# A three-helix minibinder against dihydrofolate reductase

The starting design is a 70-residue, three-helix minibinder that sits across several loops and two helices of dihydrofolate reductase from Parvularcula.

Target sequence: MSPRISLVVAVADNGVIGKDGTLPWRMRDDLKWFKSVTTGKPIVMGRTTWESLGDPLPQRRNIVVSRQLDNAPEGSEVFAELDEALTAAAGSGADEICVIGGAQLYTAAMARADRLYVTRVHGTPEGDTLFTLPDETGWTRTILRRIEKGSHNDFDATVEQWDRKA

Starting design: QAFRDALVSLFGEEEARSAIYLILSAFWDNDNFDDDELFEAWWEFMQAVLAGDREEARYYLDRFRRRLQQ

This is the structural model for those sequences.
Amino acid sequence: MSPRISLVVAVADNGVIGKDGTLPWRMRDDLKWFKSVTTGKPIVMGRTTWESLGDPLPQRRNIVVSRQLDNAPEGSEVFAELDEALTAAAGSGADEICVIGGAQLYTAAMARADRLYVTRVHGTPEGDTLFTLPDETGWTRTILRRIEKGSHNDFDATVEQWDRKA
Amino acid sequence: QAFRDALVSLFGEEEARSAIYLILSAFWDNDNFDDDELFEAWWEFMQAVLAGDREEARYYLDRFRRRLQQ
């Protein structure tokens, strides 16, 4: 049985997903959500996202798509192509594979995605990395939770699940 | 600029590796996101590192370590 391929992304109203190789906002509840949705599942990412992490995230397979990385640190795996990475991720018996960015990898994986986990950050922060969500035609959108702005959340946000229609 | 590279530039590889390990352990191996003081110390540490402010980064890393041991 093929695992579900899911994208996990937080995107602002102006399309911003990143700034200077890191997050453009303090959003504690989105980080908690990201942890909860990805723990125990293979995570697939591009080189820039890998470099922003610093080390592999614990309790999940860390899979990096890059033609430029020759060796992966202990606890991670490197593949030159997205299809190789997805095939490797599927071999673990996981029910779901999480693509966690960056923008180029989201774009490359979109046609394969069964699900999007989208945190809609309700604001227009400054940033240098953009991502455009697909047209919602062809997807069923479900609101999973809302995040309230507060001392550790710079913005209100809505966590959504988009399921591709058959 | 990647956070890890900035951290290595300020503190050297060994201490940078140790700090990253503690951060990942605190939030990703353990369930400490709800500790307001720990989360704030980490966030401020990250901002100080990205700003190249070694003394401020040291201050928040030390606070992070102390809170984690409580």

Binder helix 2 lies along target residues 54–60, with its Trp28 lodged beside the target's Phe34 and Leu57. The binder's Phe33, Phe39 and Trp42 gather around target Leu31, while helix 1 makes contact mainly through Arg4. All structures and effects on binding here are computed, not measured.

## The target's loops around Thr22 and Gly54

With Phe3Tyr, Ile20Phe and Met46Lys, predicted binding is stronger than in the starting design. Binder residue 3, formerly grazing target Ser52, now meets target Thr22 and forms a backbone hydrogen bond with Asp20. Binder residue 20 keeps target Gly54 and trades Asp55 for Leu53, a more natural partner for a ring. Where methionine only brushed the target, Lys46 hydrogen-bonds to its Thr22 and the Leu23 backbone. No edit can be credited alone; all three carry forward into the reference, the best design so far.

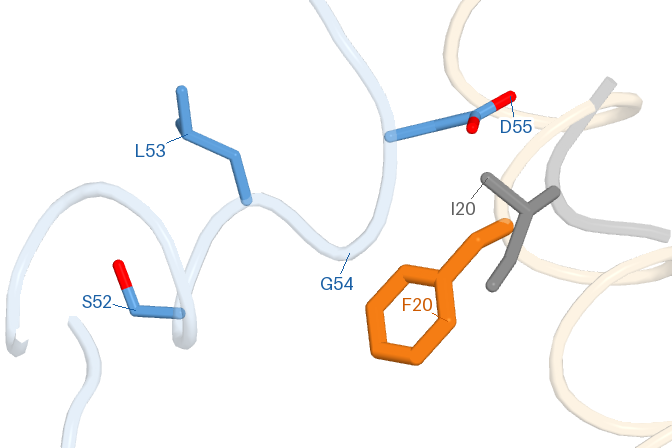
Ile20Phe beside target Leu53 and Gly54, with the old side chain gray, the new one orange and target residues blue. These views use one predicted model apiece and draw its polar contacts as dashes; the text counts only contacts that most of the models share.

## The target's helix around Leu31

If Phe33Tyr, Glu40Asp and Leu50Val are applied, binding is predicted to fall sharply. In the binder's loop, Tyr33 keeps target Leu31 and Lys32 but loses Lys35. On helix 3, Asp40 turns a glancing contact with target His152 into a hydrogen bond, while Val50 gives up leucine's faint touch on target Asp20 and Thr22.

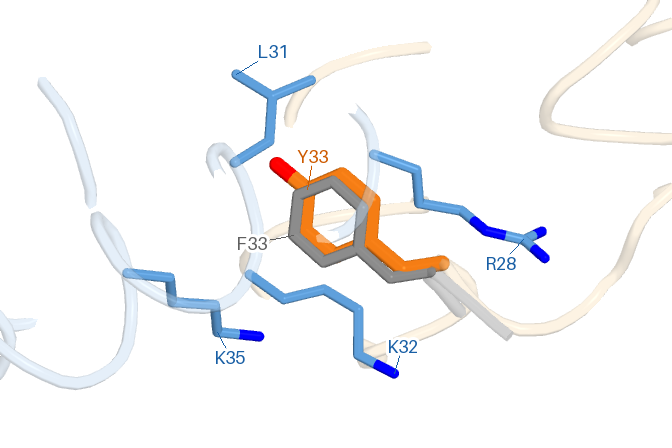
Phe33Tyr among target Arg28, Leu31, Lys32 and Lys35.

## The binder's amino terminus

Relative to the reference, Gln1Asn with Ala2Lys strengthens the modelled interaction. Glutamine only skimmed the surface, whereas Asn1 hydrogen-bonds to the target backbone at Gly21 and Thr48. Lys2 keeps alanine's contact with target Asp20 and adds a salt bridge. Either could explain the gain, and both join the reference.

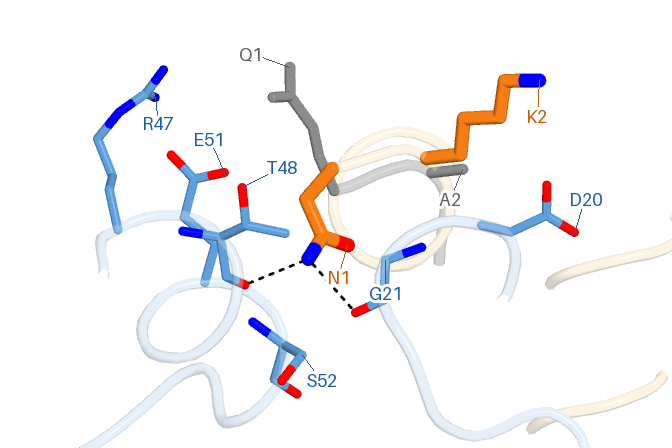
Gln1Asn and Ala2Lys near target Asp20, Gly21, Thr48 and Glu51.

## Binder helix 2 and the following loop

The Leu24Asn, Phe33Tyr mutant is predicted to be a worse binder than the reference. On helix 2, Leu24 rested against target Asp55 and Leu57; Asn24 instead bonds to the target backbone at Leu53 and Asp55. The new bonds may not repay the cost of stripping water from an amide, and Tyr33 again loses target Lys35.

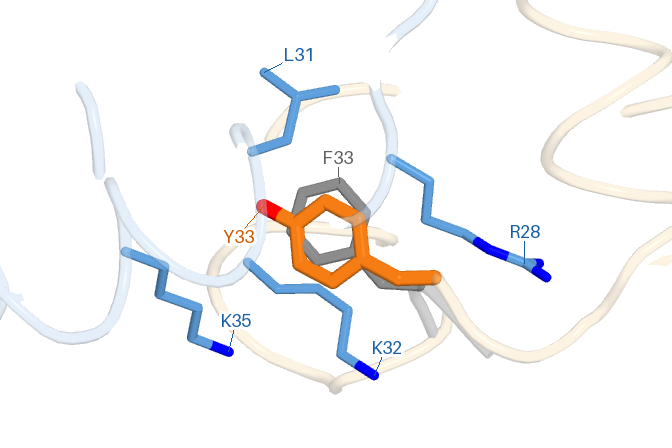
Phe33Tyr beside target Arg28, Leu31, Lys32 and Lys35.

As a result of Phe33Tyr and Glu40Asp, predicted affinity is lost. The shorter Asp40 exchanges glutamate's salt bridge to target Arg26 for a hydrogen bond to His152, and Tyr33 releases target Lys35. The drop is milder than when Leu50Val came along, but the reference has changed too, so that edit is not isolated.

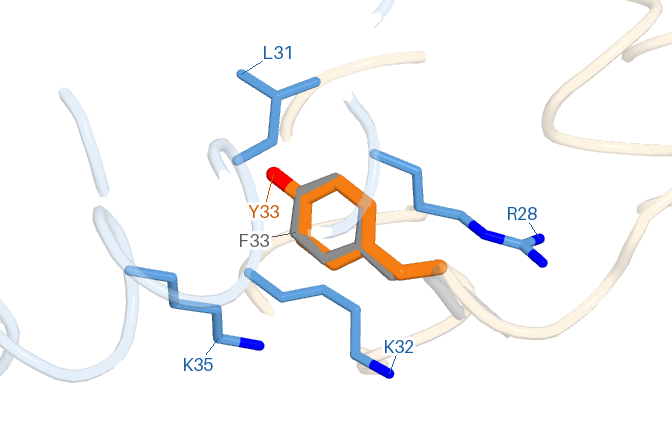
Phe33Tyr facing target Arg28, Leu31, Lys32 and Lys35.

In the Trp28Ala, Phe33Tyr mutant, computed binding is far weaker. The tryptophan spanned target Phe34, Lys35, Leu57 and Pro58; alanine reaches only Pro58, probably leaving a hydrophobic patch uncovered. Tyr33 also loses target Lys35 and its backbone bond to Arg28.

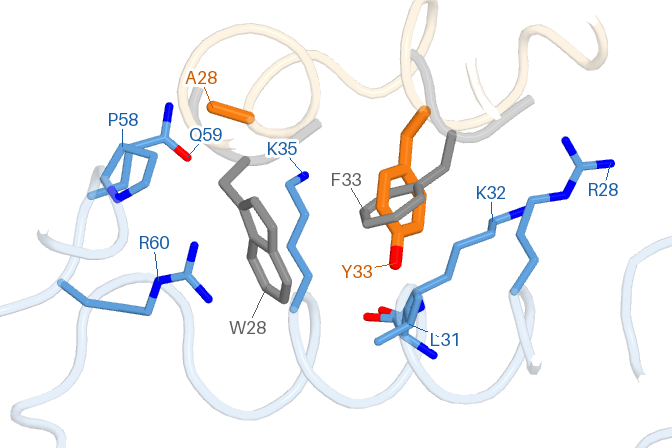
Trp28Ala and Phe33Tyr with target Leu31, Lys32, Lys35 and Pro58.

Apply Tyr3Ser, Phe20Met and Leu24Lys, and binding is expected to drop steeply. Ser3 holds neither target Asp20 nor Thr22, Met20 loses target Leu53, and Lys24 loses target Leu57. Each edit removes a ring or branched hydrophobic group, so poorer packing is a plausible cause.

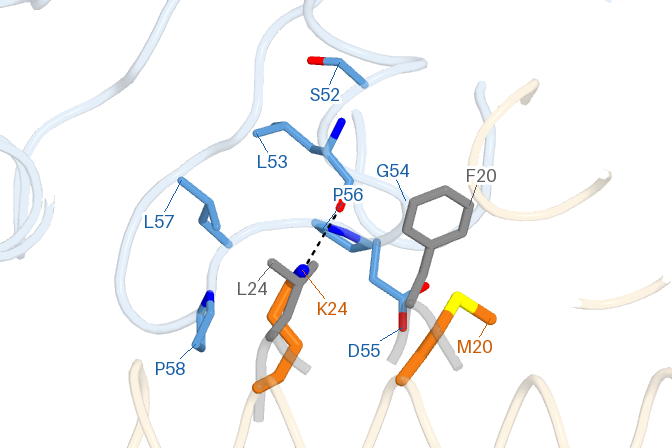
Phe20Met and Leu24Lys along target residues Ser52 to Pro58.

Compared with the reference, Phe27Leu with Asp35Asn weakens the predicted interaction. Leu27 lacks phenylalanine's backbone hydrogen bond to target Lys35, while binder loop residue 35 stays at the fringe of target Arg28. Since leucine offers the same backbone groups, the lost bond suggests a shift in how helix 2 sits.

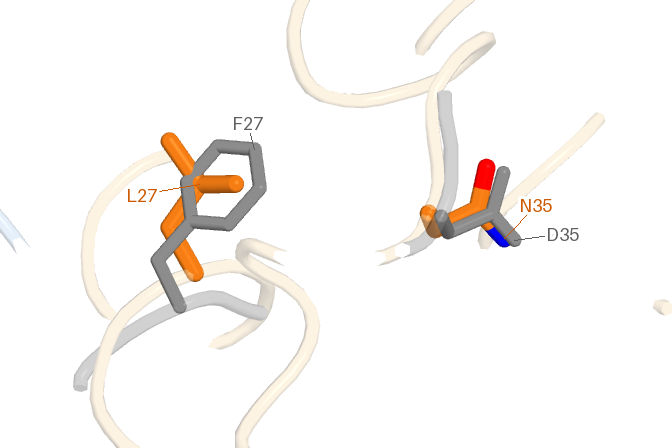
Phe27Leu and Asp35Asn, with no target residue near enough to draw.

The Phe27Lys, Trp28Ala mutant is a far worse binder in the prediction. The edits remove the tryptophan's broad hydrophobic face and put a positive charge at the position that bonded to target Lys35. Both could hurt, but the binder cannot be placed reliably, so its new contacts are unknown.

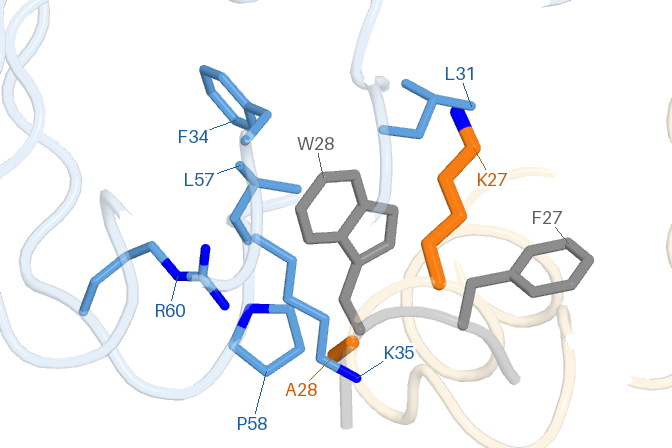
Phe27Lys and Trp28Ala laid onto the reference pose, near target Phe34, Lys35, Leu57 and Pro58.

Arg17Lys with Phe33Tyr costs a great deal of predicted affinity. On helix 2, Lys17 forms a salt bridge to target Asp55, which arginine only grazed, and Tyr33 keeps all of phenylalanine's partners. Binder Asp29 and Asn30 lose hydrogen bonds to target Gln59 and Lys35, but milder losers share those changes, so the contacts do not explain the size of the fall.

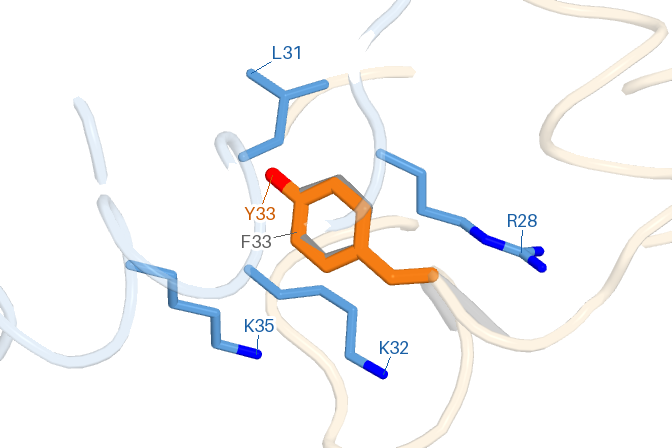
Phe33Tyr against target Arg28, Leu31, Lys32 and Lys35.

In the Phe20Tyr, Leu24Met mutant, the modelled bond with the target is weaker. Tyr20 retains target Leu53 and Gly54, and Met24 adds target Pro58 to leucine's contacts. A partly buried hydroxyl or a more flexible side chain may carry a cost, as may the lost bond from binder Asp29 to target Gln59.

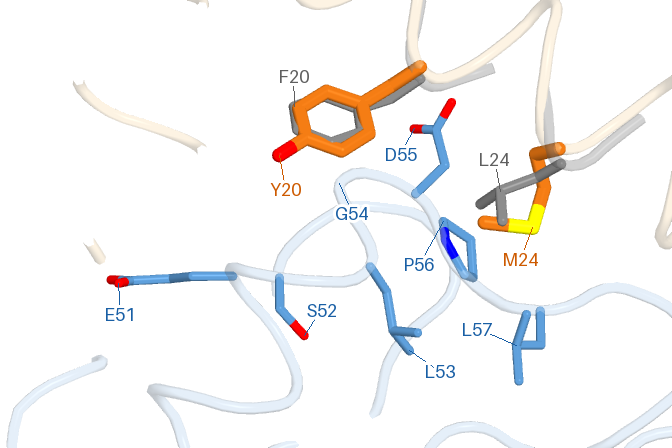
Phe20Tyr and Leu24Met beside target Leu53, Gly54, Asp55 and Leu57.

If Leu24Asn, Asn30Asp and Phe33Tyr are combined, predicted binding goes down. Asn24 again swaps contact with target Leu57 for bonds to the target backbone. In the binder's loop, Asp30 and Tyr33 preserve the old contacts, though neighbouring Phe27 loses its bond to target Lys35.

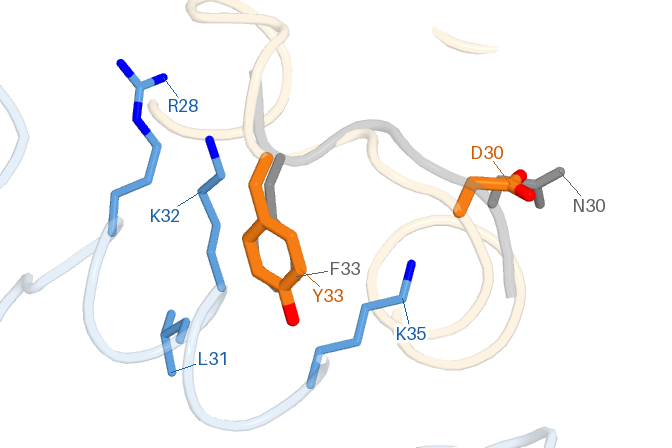
Asn30Asp and Phe33Tyr near target Arg28, Leu31, Lys32 and Lys35.

Relative to the reference, Asn30Asp, Phe33Tyr and Glu40Asp make the computed interaction weaker. Asp30 replaces a backbone bond to target Lys35 with a salt bridge, but Tyr33 loses that lysine and Asp40 again trades target Arg26 for His152. Binder Trp28 also slips off target Phe34 and Leu57, and these losses may outweigh the new charge pair.

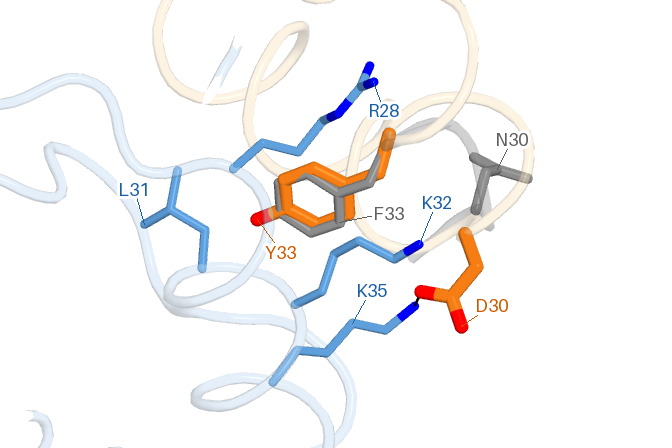
Asn30Asp and Phe33Tyr facing target Arg28, Leu31, Lys32 and Lys35.

## The flanks at target Asp20 and Gln59, and binder helix 3

The Tyr3Phe, Asp29Leu mutant is expected to bind far worse than the reference. Phe3 loses target Thr22 and the backbone bond to Asp20, suggesting that tyrosine's hydroxyl helps position helix 1. Leu29 still touches target Pro58 and Gln59, but its side chain cannot make aspartate's hydrogen bond to the latter.

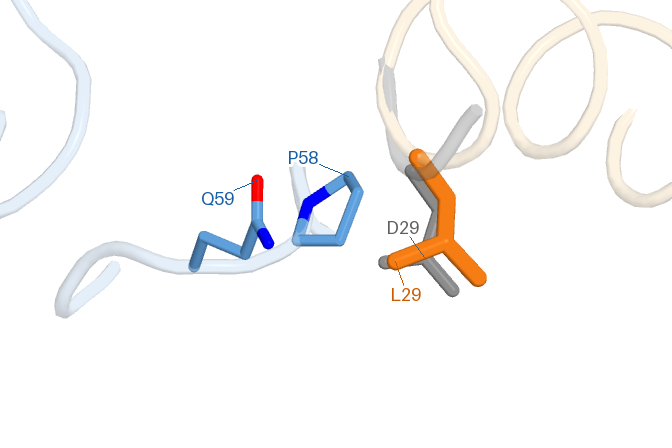
Asp29Leu beside target Pro58 and Gln59.

As a result of Arg17Leu and Lys46Arg, much predicted affinity is lost. Binder residue 17 remains marginal, and Arg46 reproduces lysine's bonds to target Thr22 and Leu23, so the edited sites explain little. The effect may be indirect: binder Tyr3 loses its bond to target Asp20, and binder Leu24 leaves target Leu57.

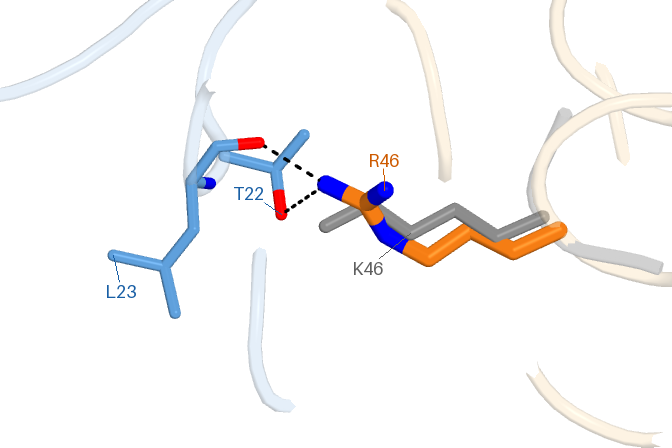
Lys46Arg next to target Thr22 and Leu23.

In the Lys2Arg, Trp42Asp mutant, modelled binding is weaker. Arg2 preserves the salt bridge to target Asp20, whereas Asp42 abandons tryptophan's contact with target Leu31. A small charged group facing a leucine is the likelier cause, though the edits are not separated.

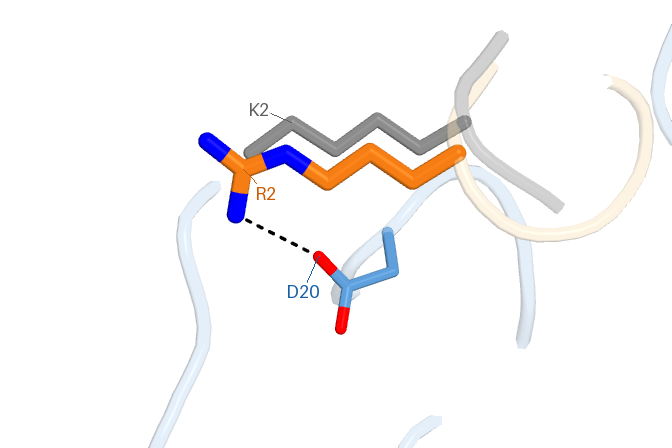
Lys2Arg next to target Asp20.

## The whole interface

The best design carries Gln1Asn, Ala2Lys, Phe3Tyr, Ile20Phe and Met46Lys. It is predicted to bind far better than the start, with a confidently modelled interface.

Final design: NKYRDALVSLFGEEEARSAFYLILSAFWDNDNFDDDELFEAWWEFKQAVLAGDREEARYYLDRFRRRLQQ

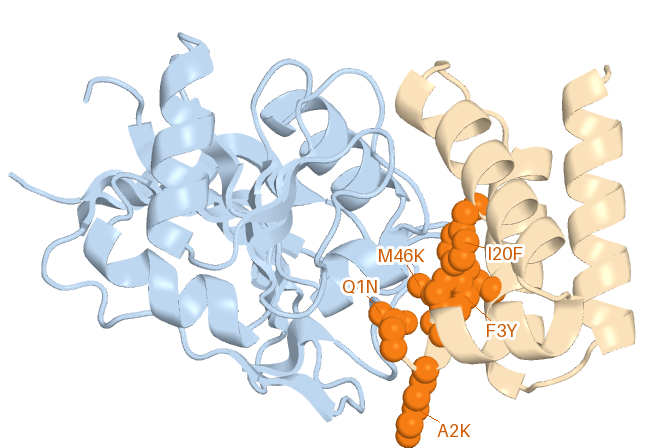
The final complex, with the target pale blue, the binder pale orange and side chains that differ from the start as orange spheres.

Because edits always come in groups, preferences at single positions are inferences. The predictions favor a hydrophobic centre: binder Trp28 against target Phe34, Leu57 and Pro58, binder Phe20 and Leu24 along target residues 53–57, and binder Phe33, Phe39 and Trp42 around target Leu31.

Around that centre they favor polar groups of suitable reach. The binder's Asn1, Lys2, Tyr3 and Lys46 hold the target loop from Asp20 to Leu23, and its Asp29 bonds to target Gln59. Its acidic Asp34, Asp36 and Glu40 pair with target Lys32, Arg28 and Arg26, respectively.

The predictions argue against shrinking the binder's aromatic side chains, making position 24 polar or shortening Glu40. Every mutant containing Phe33Tyr also fares worse, though that edit is never tried alone. New hydrogen bonds and salt bridges appear most useful when the hydrophobic centre stays intact.